Interviewer: The target is the autoproteolytic subunit of translesion error-prone DNA polymerase V, from Enterobacteriaceae.

Target sequence: MATFSAFENPAQDFITSRIDLNELLAPNQNSIYYFKAAGECMIEGGISEGDLLVVDSSLNPEHGCIVIAVVEAEFIVRQLHLHPVVQLTPLNVKFKPIIIANEDTLDIFGVVTFIIKSAK

Starting minibinder: DEEVERLIRRLERRTSDRRMVRRLRALFRIAQRRLRGEPLDDEGRAEPLAAQRFRDDMFGFVLALLLNAAVASSDEEARALYERARDRYRRAL

Folding the sequences together gives this model.
């Protein structure tokens, strides 16, 4: 009885061949998180209100990365600058950076690897 | 929460993985803020979506529970997820 479904599995495999966005966006799904951006502090970096951010928590953050950081128990999205001083920098001239005086208090949740926008 | 802080200090003594310790501390604090009902701040927020996959490893499971507590639609669900995360973390140590 179970053997009848085995003949259909190869054809089902061929029919279900599709682009898998998880393979493209999240090659290590154990470290990938999704965030919705709020506000306009990153607009000059191409991140608008409501954009979907693909975040990889396994990457080591480097200077210039767009990161999800934790500040005062809240997730924020900023560009990380490591020199000349450590700061979380908005990509909008209307907003001020957050200066990190002690690098041990810098809390990066993950690196934003993709920004996904609705075209509508 | 005094118990969570004690448990975090125990982890700090047992591992050199400082990024994991900071991430756990941060997520506990974010979930606690949700449970206190404190208003979120303004510009530049990133709102997580609920974790759809729970990791097999010991601390990945706790992280997913805390993330889901932070975004839970009801206070009752948020508290249940938070307590489950704390209890699992206690057992992991």
């Amino acid at each position: 009885m179970a053997t009848f479904s085995a003949f259909e599995n190869p054809a089902q495999d061929f029919i279900t061949s599709r682009i898998d966005l998880n393979e493209l966006l999240a090659p290590n799904q154990n470290s990938i998180y999704y965030f919705k951006a709020a506000g306009e502090c990153m607009i000059e970096g191409g991140i608008s209100e409501g954009d979907l951010l693909v975040v990889d928590s396994s990457l080591n953050p480097e200077h210039g990365c767009i990161v999800i950081a934790v500040v005062e128990a809240e997730f924020i999205v900023r560009q990380l600058h490591l020199h000349p001083v450590v700061q979380l920098t908005p990509l909008n001239v209307k907003f001020k950076p957050i200066i990190i005086a002690n690098e041990d208090t810098l809390d990066i949740f993950g690196v934003v690897t993709f920004i996904i926008k609705s075209a509508k | 929460d005094e118990e969570v802080e004690r448990l975090i200090r125990r982890l700090e003594r047992r591992t050199s993985d400082r990024r994991m310790v900071r991430r756990l501390r941060a997520l506990f604090r974010i979930a606690q803020r949700r449970l206190r009902g404190e208003p979120l701040d303004d510009e530049g927020r990133a709102e997580p979506l609920a974790a759809q996959r729970f990791r097999d490893d010991m601390f990945g499971f706790v992280l997913a529970l805390l993330l889901n507590a932070a975004v839970a639609s009801s206070d009752e669900e948020a508290r249940a997820l938070y307590e489950r995360a704390r209890d699992r973390y206690r057992r992991a140590l």

Designer: All structures and outcomes here are computed predictions about the interface, not measurements.

Interviewer: What happens with R22I+A26G+R33L?

Designer: In the binder's second helix, Arg22 grazes target Asp104, Leu106 and Asp107, and Ala26 rests on target Val70. Binder Arg33 touches target Ala73, hydrogen-bonds to the Glu72 backbone and forms a salt bridge with Glu74. Predicted affinity falls sharply, and no reliable pose emerges. Losing that bridge or loosening the helix with glycine could each contribute.

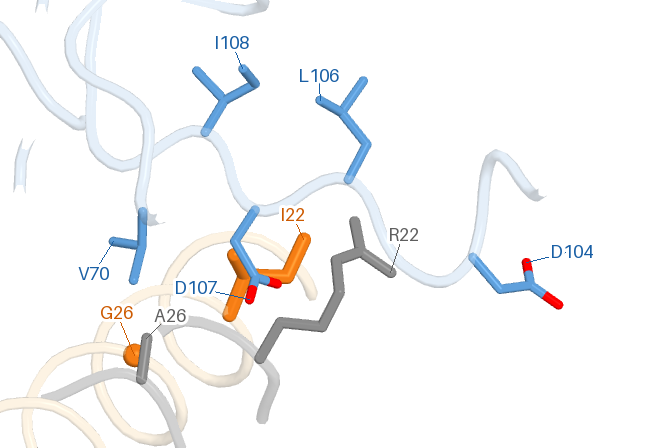
R22I and A26G, with old side chains gray, new ones orange, and target Val70, Asp104, Leu106, Asp107 and Ile108 blue. The close-ups each come from a single predicted structure, whose polar contacts are dashed; the discussion ignores those that don't recur across predictions.

Interviewer: And I30V+E43K+E47Y?

Designer: Binder Ile30 lies against target Val70, Ala73 and Phe75. Binder Glu43 touches target Phe95 and bonds to the Glu40 backbone, while binder Glu47 pairs backbones with target Lys36. This variant is disfavored by the calculation. Its placement is uncertain, and no single mutation can be blamed.

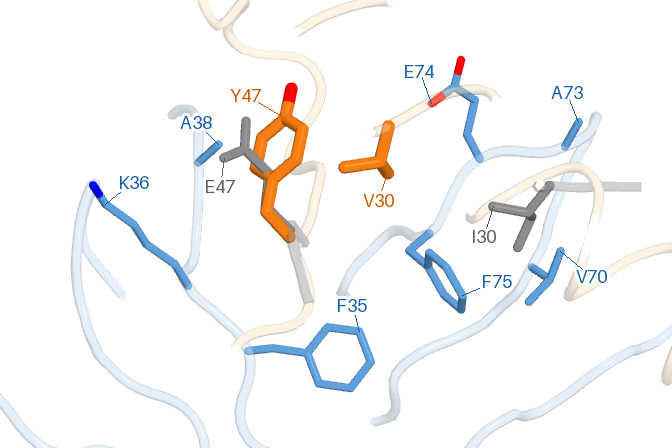
E47Y and I30V near target Phe35, Lys36, Val70, Ala73 and Phe75.

Interviewer: What about R23K+L49V?

Designer: Binder Arg23 bonds to the backbone of target Ser57 and leans on Phe109; binder Leu49 touches target Tyr34 and pairs with its backbone. Predicted binding is stronger, and this becomes the working design. Lys23 touches both of the arginine's partners and hydrogen-bonds to Ser57, while Val49 keeps Tyr34 and adds target Phe35. Valine suits an extended backbone, which may help at the end of the binder's strand, though either mutation could be responsible.

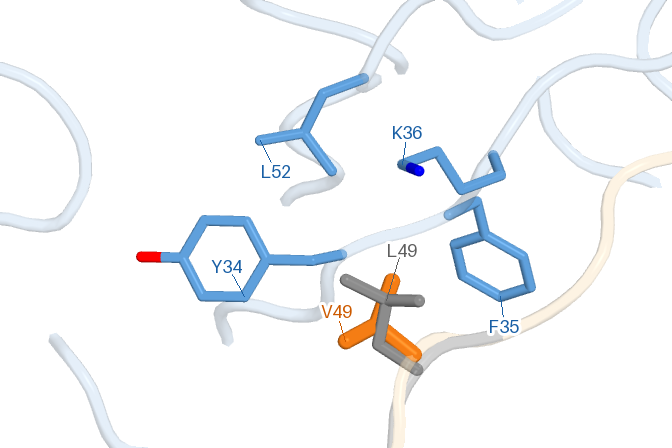
L49V beside target Tyr34, Phe35, Lys36 and Leu52.

Interviewer: How does E43P fare?

Designer: Glu43, in the loop before the binder's strand, now contacts only target Phe95. Predicted affinity rises, so the mutation is kept. Pro43 touches target Cys41 and Phe95, with backbone hydrogen bonds to Glu40 and Cys41. Binder Asp42 gains contacts with target Glu74 and Ile76, although binder Gly44 loses its bond to target Ala38. Proline may hold the loop in a shape that fits.

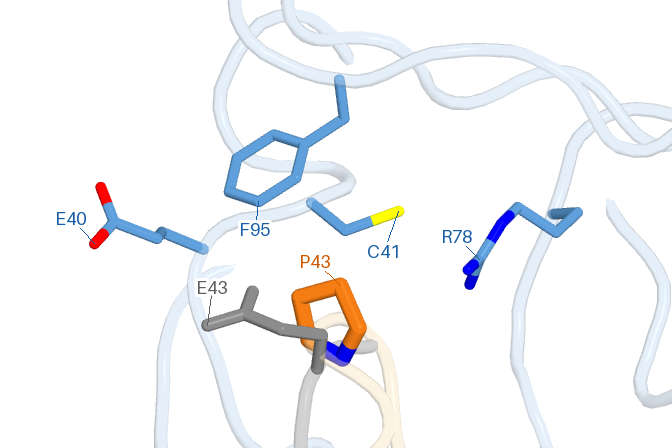
E43P with target Glu40, Cys41, Arg78 and Phe95.

Interviewer: What does I30A+L40A+R45K do?

Designer: Binder Ile30 covers the target's Val70, Ala73 and Phe75 patch. Binder Leu40 and Arg45 both touch target Glu74, and Arg45 also pairs with target Ala38. The variant is expected to be a much weaker binder, with no dependable pose. Trimming two hydrophobic side chains may remove too much packing.

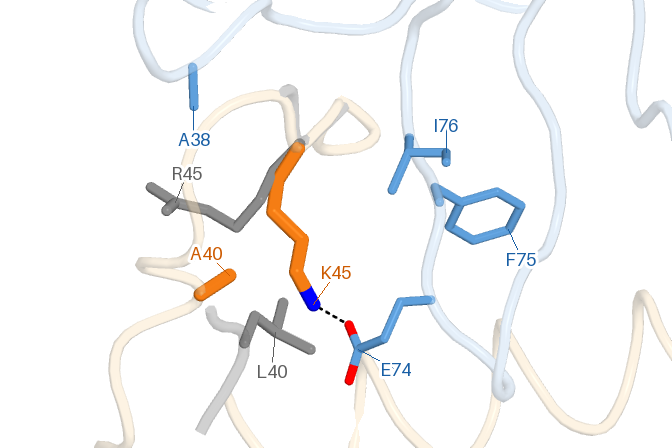
R45K and L40A near target Ala38, Glu74, Phe75 and Ile76.

Interviewer: And G60L?

Designer: Gly60, in the binder's third helix, has no consistent target contact. Predicted binding is far weaker, and the complex cannot be modelled with confidence. Contacts don't explain this; perhaps leucine crowds the binder's own fold.

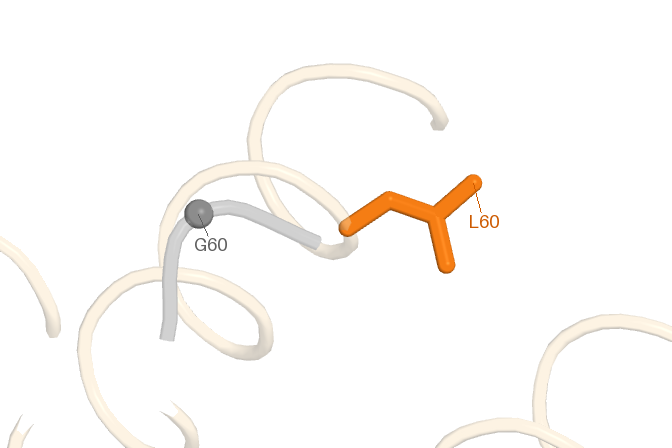
G60L, with the variant laid onto the earlier design's pose and no target residue close enough to draw.

Interviewer: What comes of R45F?

Designer: Arg45, on the binder's strand, touches target Ala38 and Glu74. Predicted affinity falls. Phenylalanine keeps those contacts, including the backbone bond to Ala38, but binder Pro43 loses its bond to target Cys41. An aromatic ring may be a poorer neighbor than arginine for acidic Glu74.

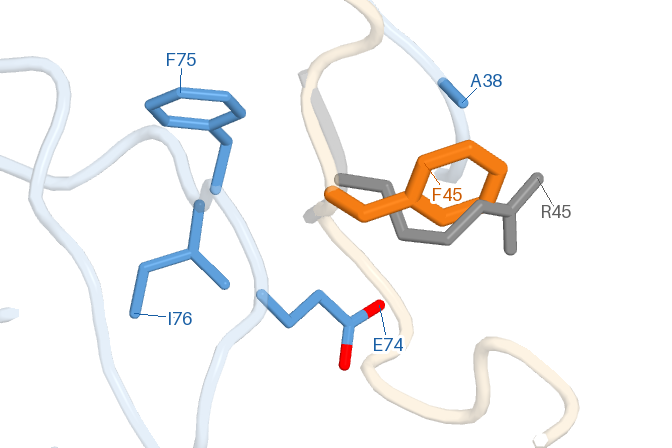
R45F beside target Ala38, Glu74, Phe75 and Ile76.

Interviewer: How about I30S?

Designer: Binder Ile30 sits on target Val70, Ala73 and Phe75. The calculation strongly disfavors the change and gives no trustworthy pose. Small, polar serine is probably unable to cover this hydrophobic patch.

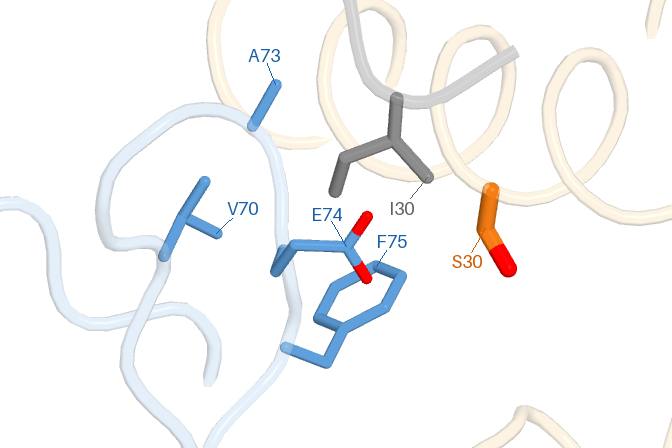
I30S with target Val70, Ala73, Glu74 and Phe75.

Interviewer: And L27A, one helical turn away?

Designer: Binder Leu27 rests against target Phe75 and Phe109. Predicted affinity is about unchanged, and leucine stays. Alanine loses both contacts, but others appear, including a hydrogen bond from binder Gln52 to the target's Tyr34 backbone, and these may compensate.

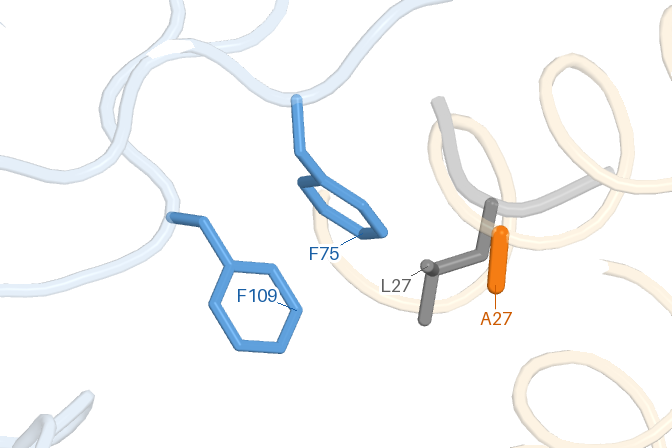
L27A with target Phe75 and Phe109.

Interviewer: What happens with A64D?

Designer: Ala64, in the binder's third helix, makes no lasting contact with the target. This variant is favored by the calculation and becomes the working design. Asp64 makes none either, but binder Ala46 gains target Ile76, and binder Arg55 bonds to the backbones of target Gln29 and Asn30. The effect seems indirect.

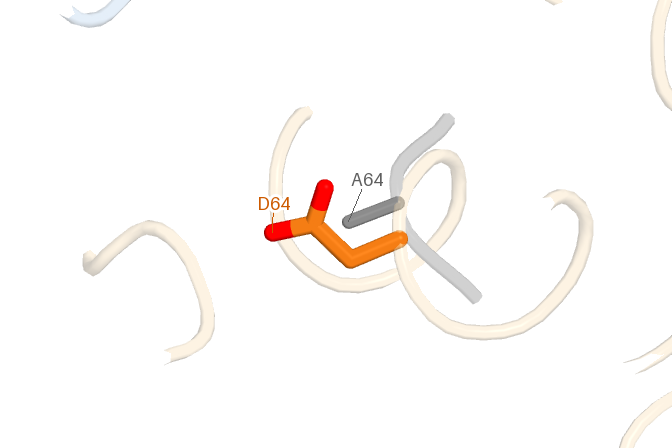
A64D, with no target residue close enough to draw.

Interviewer: What about V71G?

Designer: Val71, in the same binder helix, also lacks a stable target contact. Predicted binding is weaker. Glycine makes none, and contacts shift elsewhere: some form, while binder Asp42 loses its backbone bond to target Glu74. Glycine may destabilize the helix, but the contacts give no clear answer.

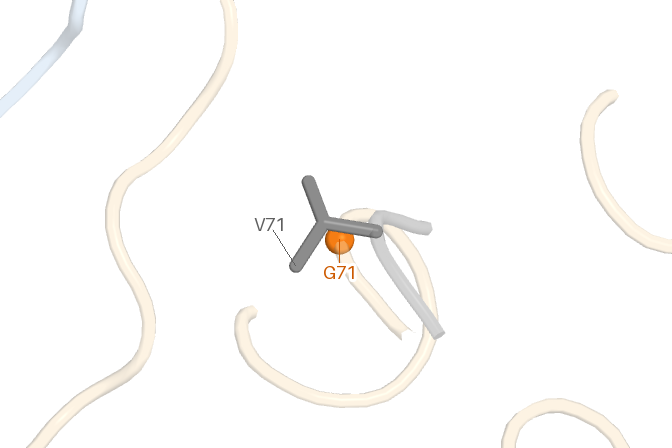
V71G, with no target residue within drawing range.

Interviewer: How does A26F+R45D+R55H fare?

Designer: Binder Ala26 touches target Val70, and binder Arg45 touches target Ala38 and Glu74. Binder Arg55 lies on target Tyr33 and bonds to the backbones of Gln29, Asn30 and Ile32. Predicted affinity falls steeply. Phe26 reaches more of the target and Asp45 forms a salt bridge with target Arg78, but His55 only brushes the surface, and binder Asp42 loses contacts. Those losses may outweigh the gains.

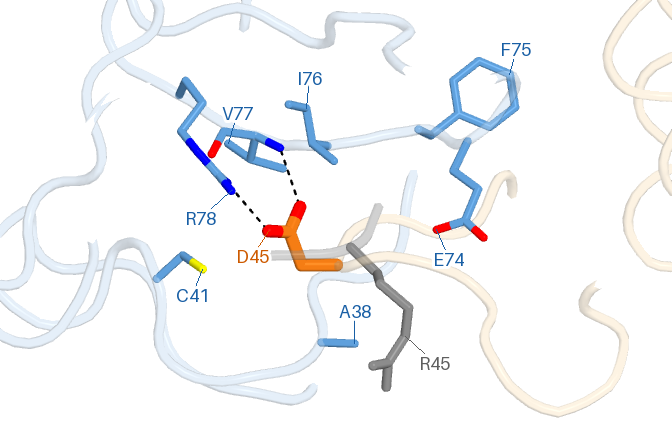
R45D among target Ala38, Cys41, Glu74, Phe75, Ile76, Val77 and Arg78.

Interviewer: And R33M+E47D?

Designer: Binder Arg33 engages target Glu72, Ala73 and Glu74, and binder Glu47 pairs with target Lys36. This is expected to be a far weaker binder, and its pose is unresolved. Methionine cannot form the salt bridge to Glu74, and aspartate is less suited to strands, so either could matter.

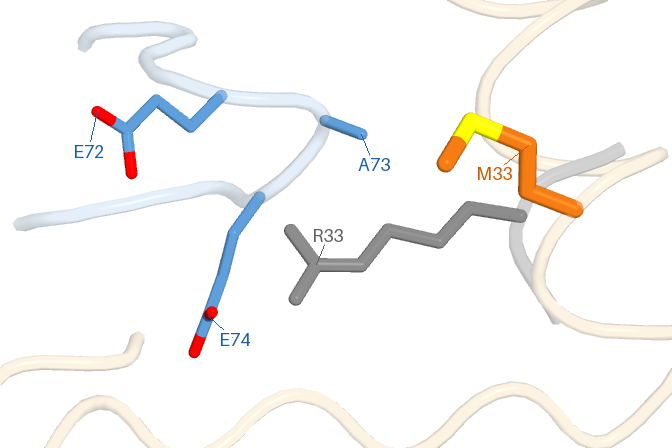
R33M beside target Glu72, Ala73 and Glu74.

Interviewer: What does L27D do?

Designer: Binder Leu27 contacts target Phe75 and Phe109. Predicted binding is much weaker, with no reliable placement. Since alanine is tolerated here, the likely problem is burying a charge against aromatic rings.

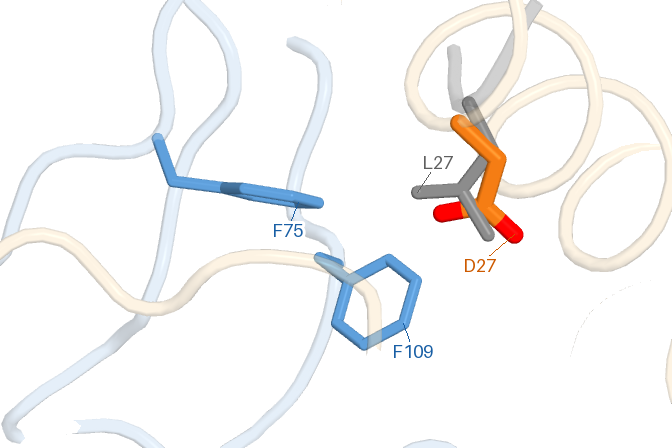
L27D, with the variant laid onto the earlier design's pose, near target Phe75 and Phe109.

Interviewer: How about R29E+P48M?

Designer: Binder Arg29 skims target Ala73, while Pro48, on the binder's strand, nestles against target Phe35 and Phe75. The pair is heavily disfavored by the calculation. Glu29 remains peripheral, but Met48 trades Phe75 for target Tyr33, and binder Ala46 and Arg55 lose contacts. The longer side chain may unsettle the strand.

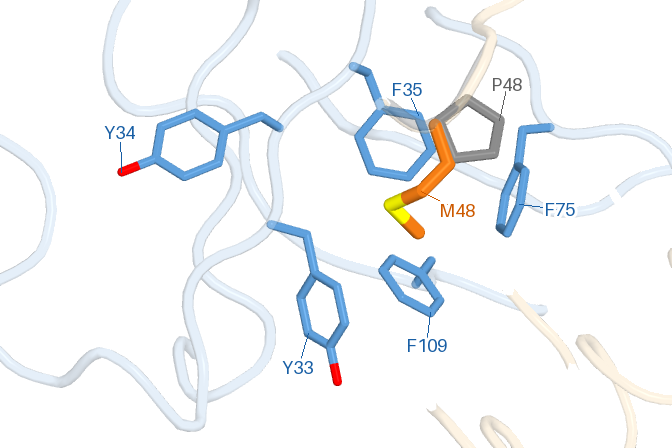
P48M among target Tyr33, Tyr34, Phe35, Phe75 and Phe109.

Interviewer: What comes of A26F+P43F?

Designer: Binder Ala26 meets target Val70; binder Pro43 touches target Phe95 and pairs with Glu40 and Cys41. Predicted affinity falls a long way, and no convincing pose remains. Crowding at the helix and losing proline's loop constraint are both plausible causes.

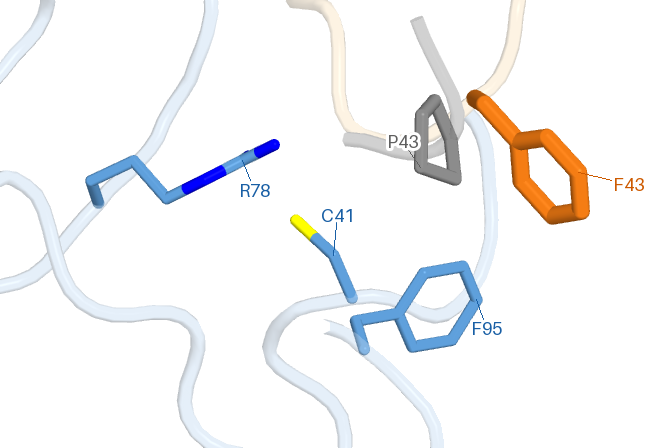
P43F near target Cys41, Arg78 and Phe95.

Interviewer: And I30V+E76D+Y89L?

Designer: Binder Ile30 covers target Val70, Ala73 and Phe75, while Glu76 and Tyr89, in the binder's fourth helix, have no persistent target contacts. The variant is expected to be a stronger binder, and all three mutations carry forward. Val30 keeps the same partners, and the other two positions stay off the interface. Binder Arg22 gains a salt bridge with target Asp107 and bonds to the Asp104 and Leu106 backbones, while binder Lys23 loses a bond to target Ser57. The helix may settle differently, but no mutation can take sole credit.

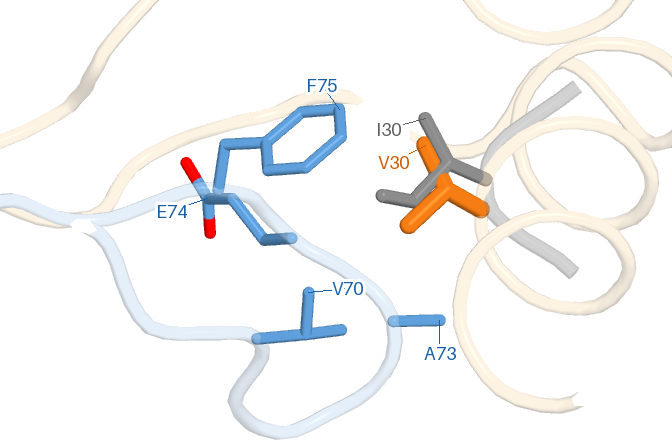
I30V with target Val70, Ala73, Glu74 and Phe75.

Interviewer: What about R29E alone?

Designer: Binder Arg29 only grazes target Ala73. Predicted binding is essentially the same, so arginine stays. Glutamate is just as peripheral, which suggests that P48M drives the loss when the two are combined.

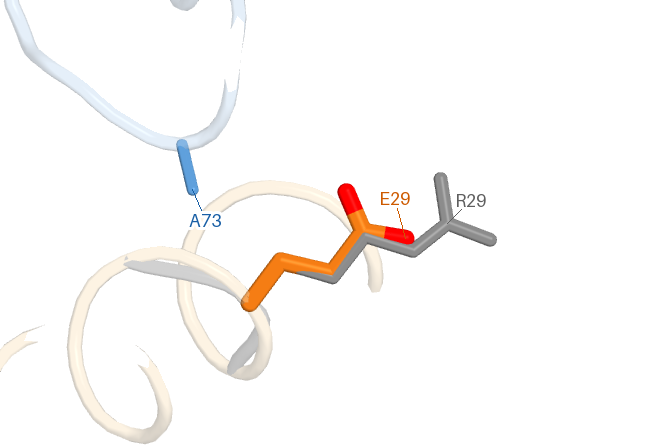
R29E beside target Ala73.

Interviewer: How does A26L+V30A+P43V fare?

Designer: Binder Ala26 touches target Val70 and Asp107, Val30 covers the hydrophobic patch, and Pro43 engages target Glu40, Cys41 and Phe95. Predicted binding is far weaker. Leu26 adds target Phe109, but Ala30 keeps only target Phe75, and Val43 loses the loop's backbone bonds. Binder Arg19, Arg22 and Lys23 also lose bonds to the target's backbone, so the cost is probably shared.

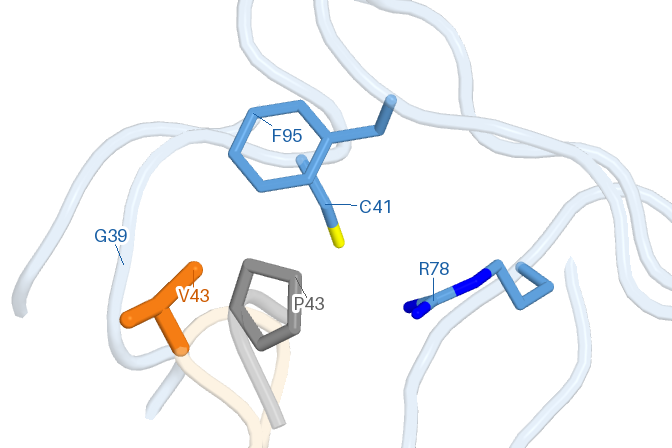
P43V near target Gly39, Cys41, Arg78 and Phe95.

Interviewer: Which design comes out best overall?

Designer: The one carrying R23K+I30V+E43P+L49V+A64D+E76D+Y89L. Its interface is confidently modelled, and its predicted binding is far stronger than the starting design's.

Final sequence: DEEVERLIRRLERRTSDRRMVRKLRALFRVAQRRLRGEPLDDPGRAEPVAAQRFRDDMFGFVLDLLLNAAVASSDDEARALYERARDRLRRAL

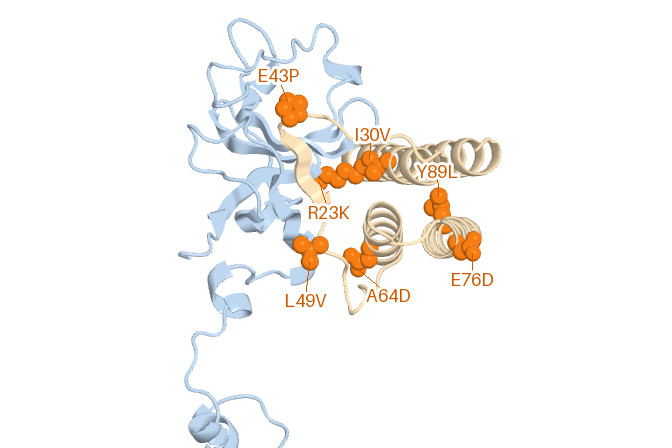
The whole final complex, with the target pale blue, the binder pale orange and side chains that differ from the start as orange spheres.

Interviewer: What does this target want from a binder?

Designer: The predictions favor an extended segment, binder positions 43 to 49, that pairs backbones with target Tyr34, Lys36 and Ala38 on one side and Phe75 and Val77 on the other. They prefer proline at 43 and arginine over phenylalanine at 45. Compact Ala46, Pro48 and Val49 fit against the target's aromatic rings, and binder Leu67 adds packing on target Tyr33 and Phe75.

They also favor a helix with a nonpolar face over target Val70, Ala73, Phe75 and Phe109: alanine at binder position 26, leucine or alanine at 27, and valine or isoleucine at 30. Around it, long basic side chains at 19, 22, 23, 33 and 55 reach the target's backbone, with Arg22 and Arg33 also pairing with target Asp107 and Glu74. Aspartate at binder position 64 appears to help indirectly.

The calculations argue against aspartate at binder position 27, serine at 30, leucine at 60 and glycine at 71, even though the last two sites have no consistent target contact. Bulk at 26, alanine at 30 and replacing Arg33, Pro48 or Arg55 also look unfavorable, though that evidence comes only from combined mutations.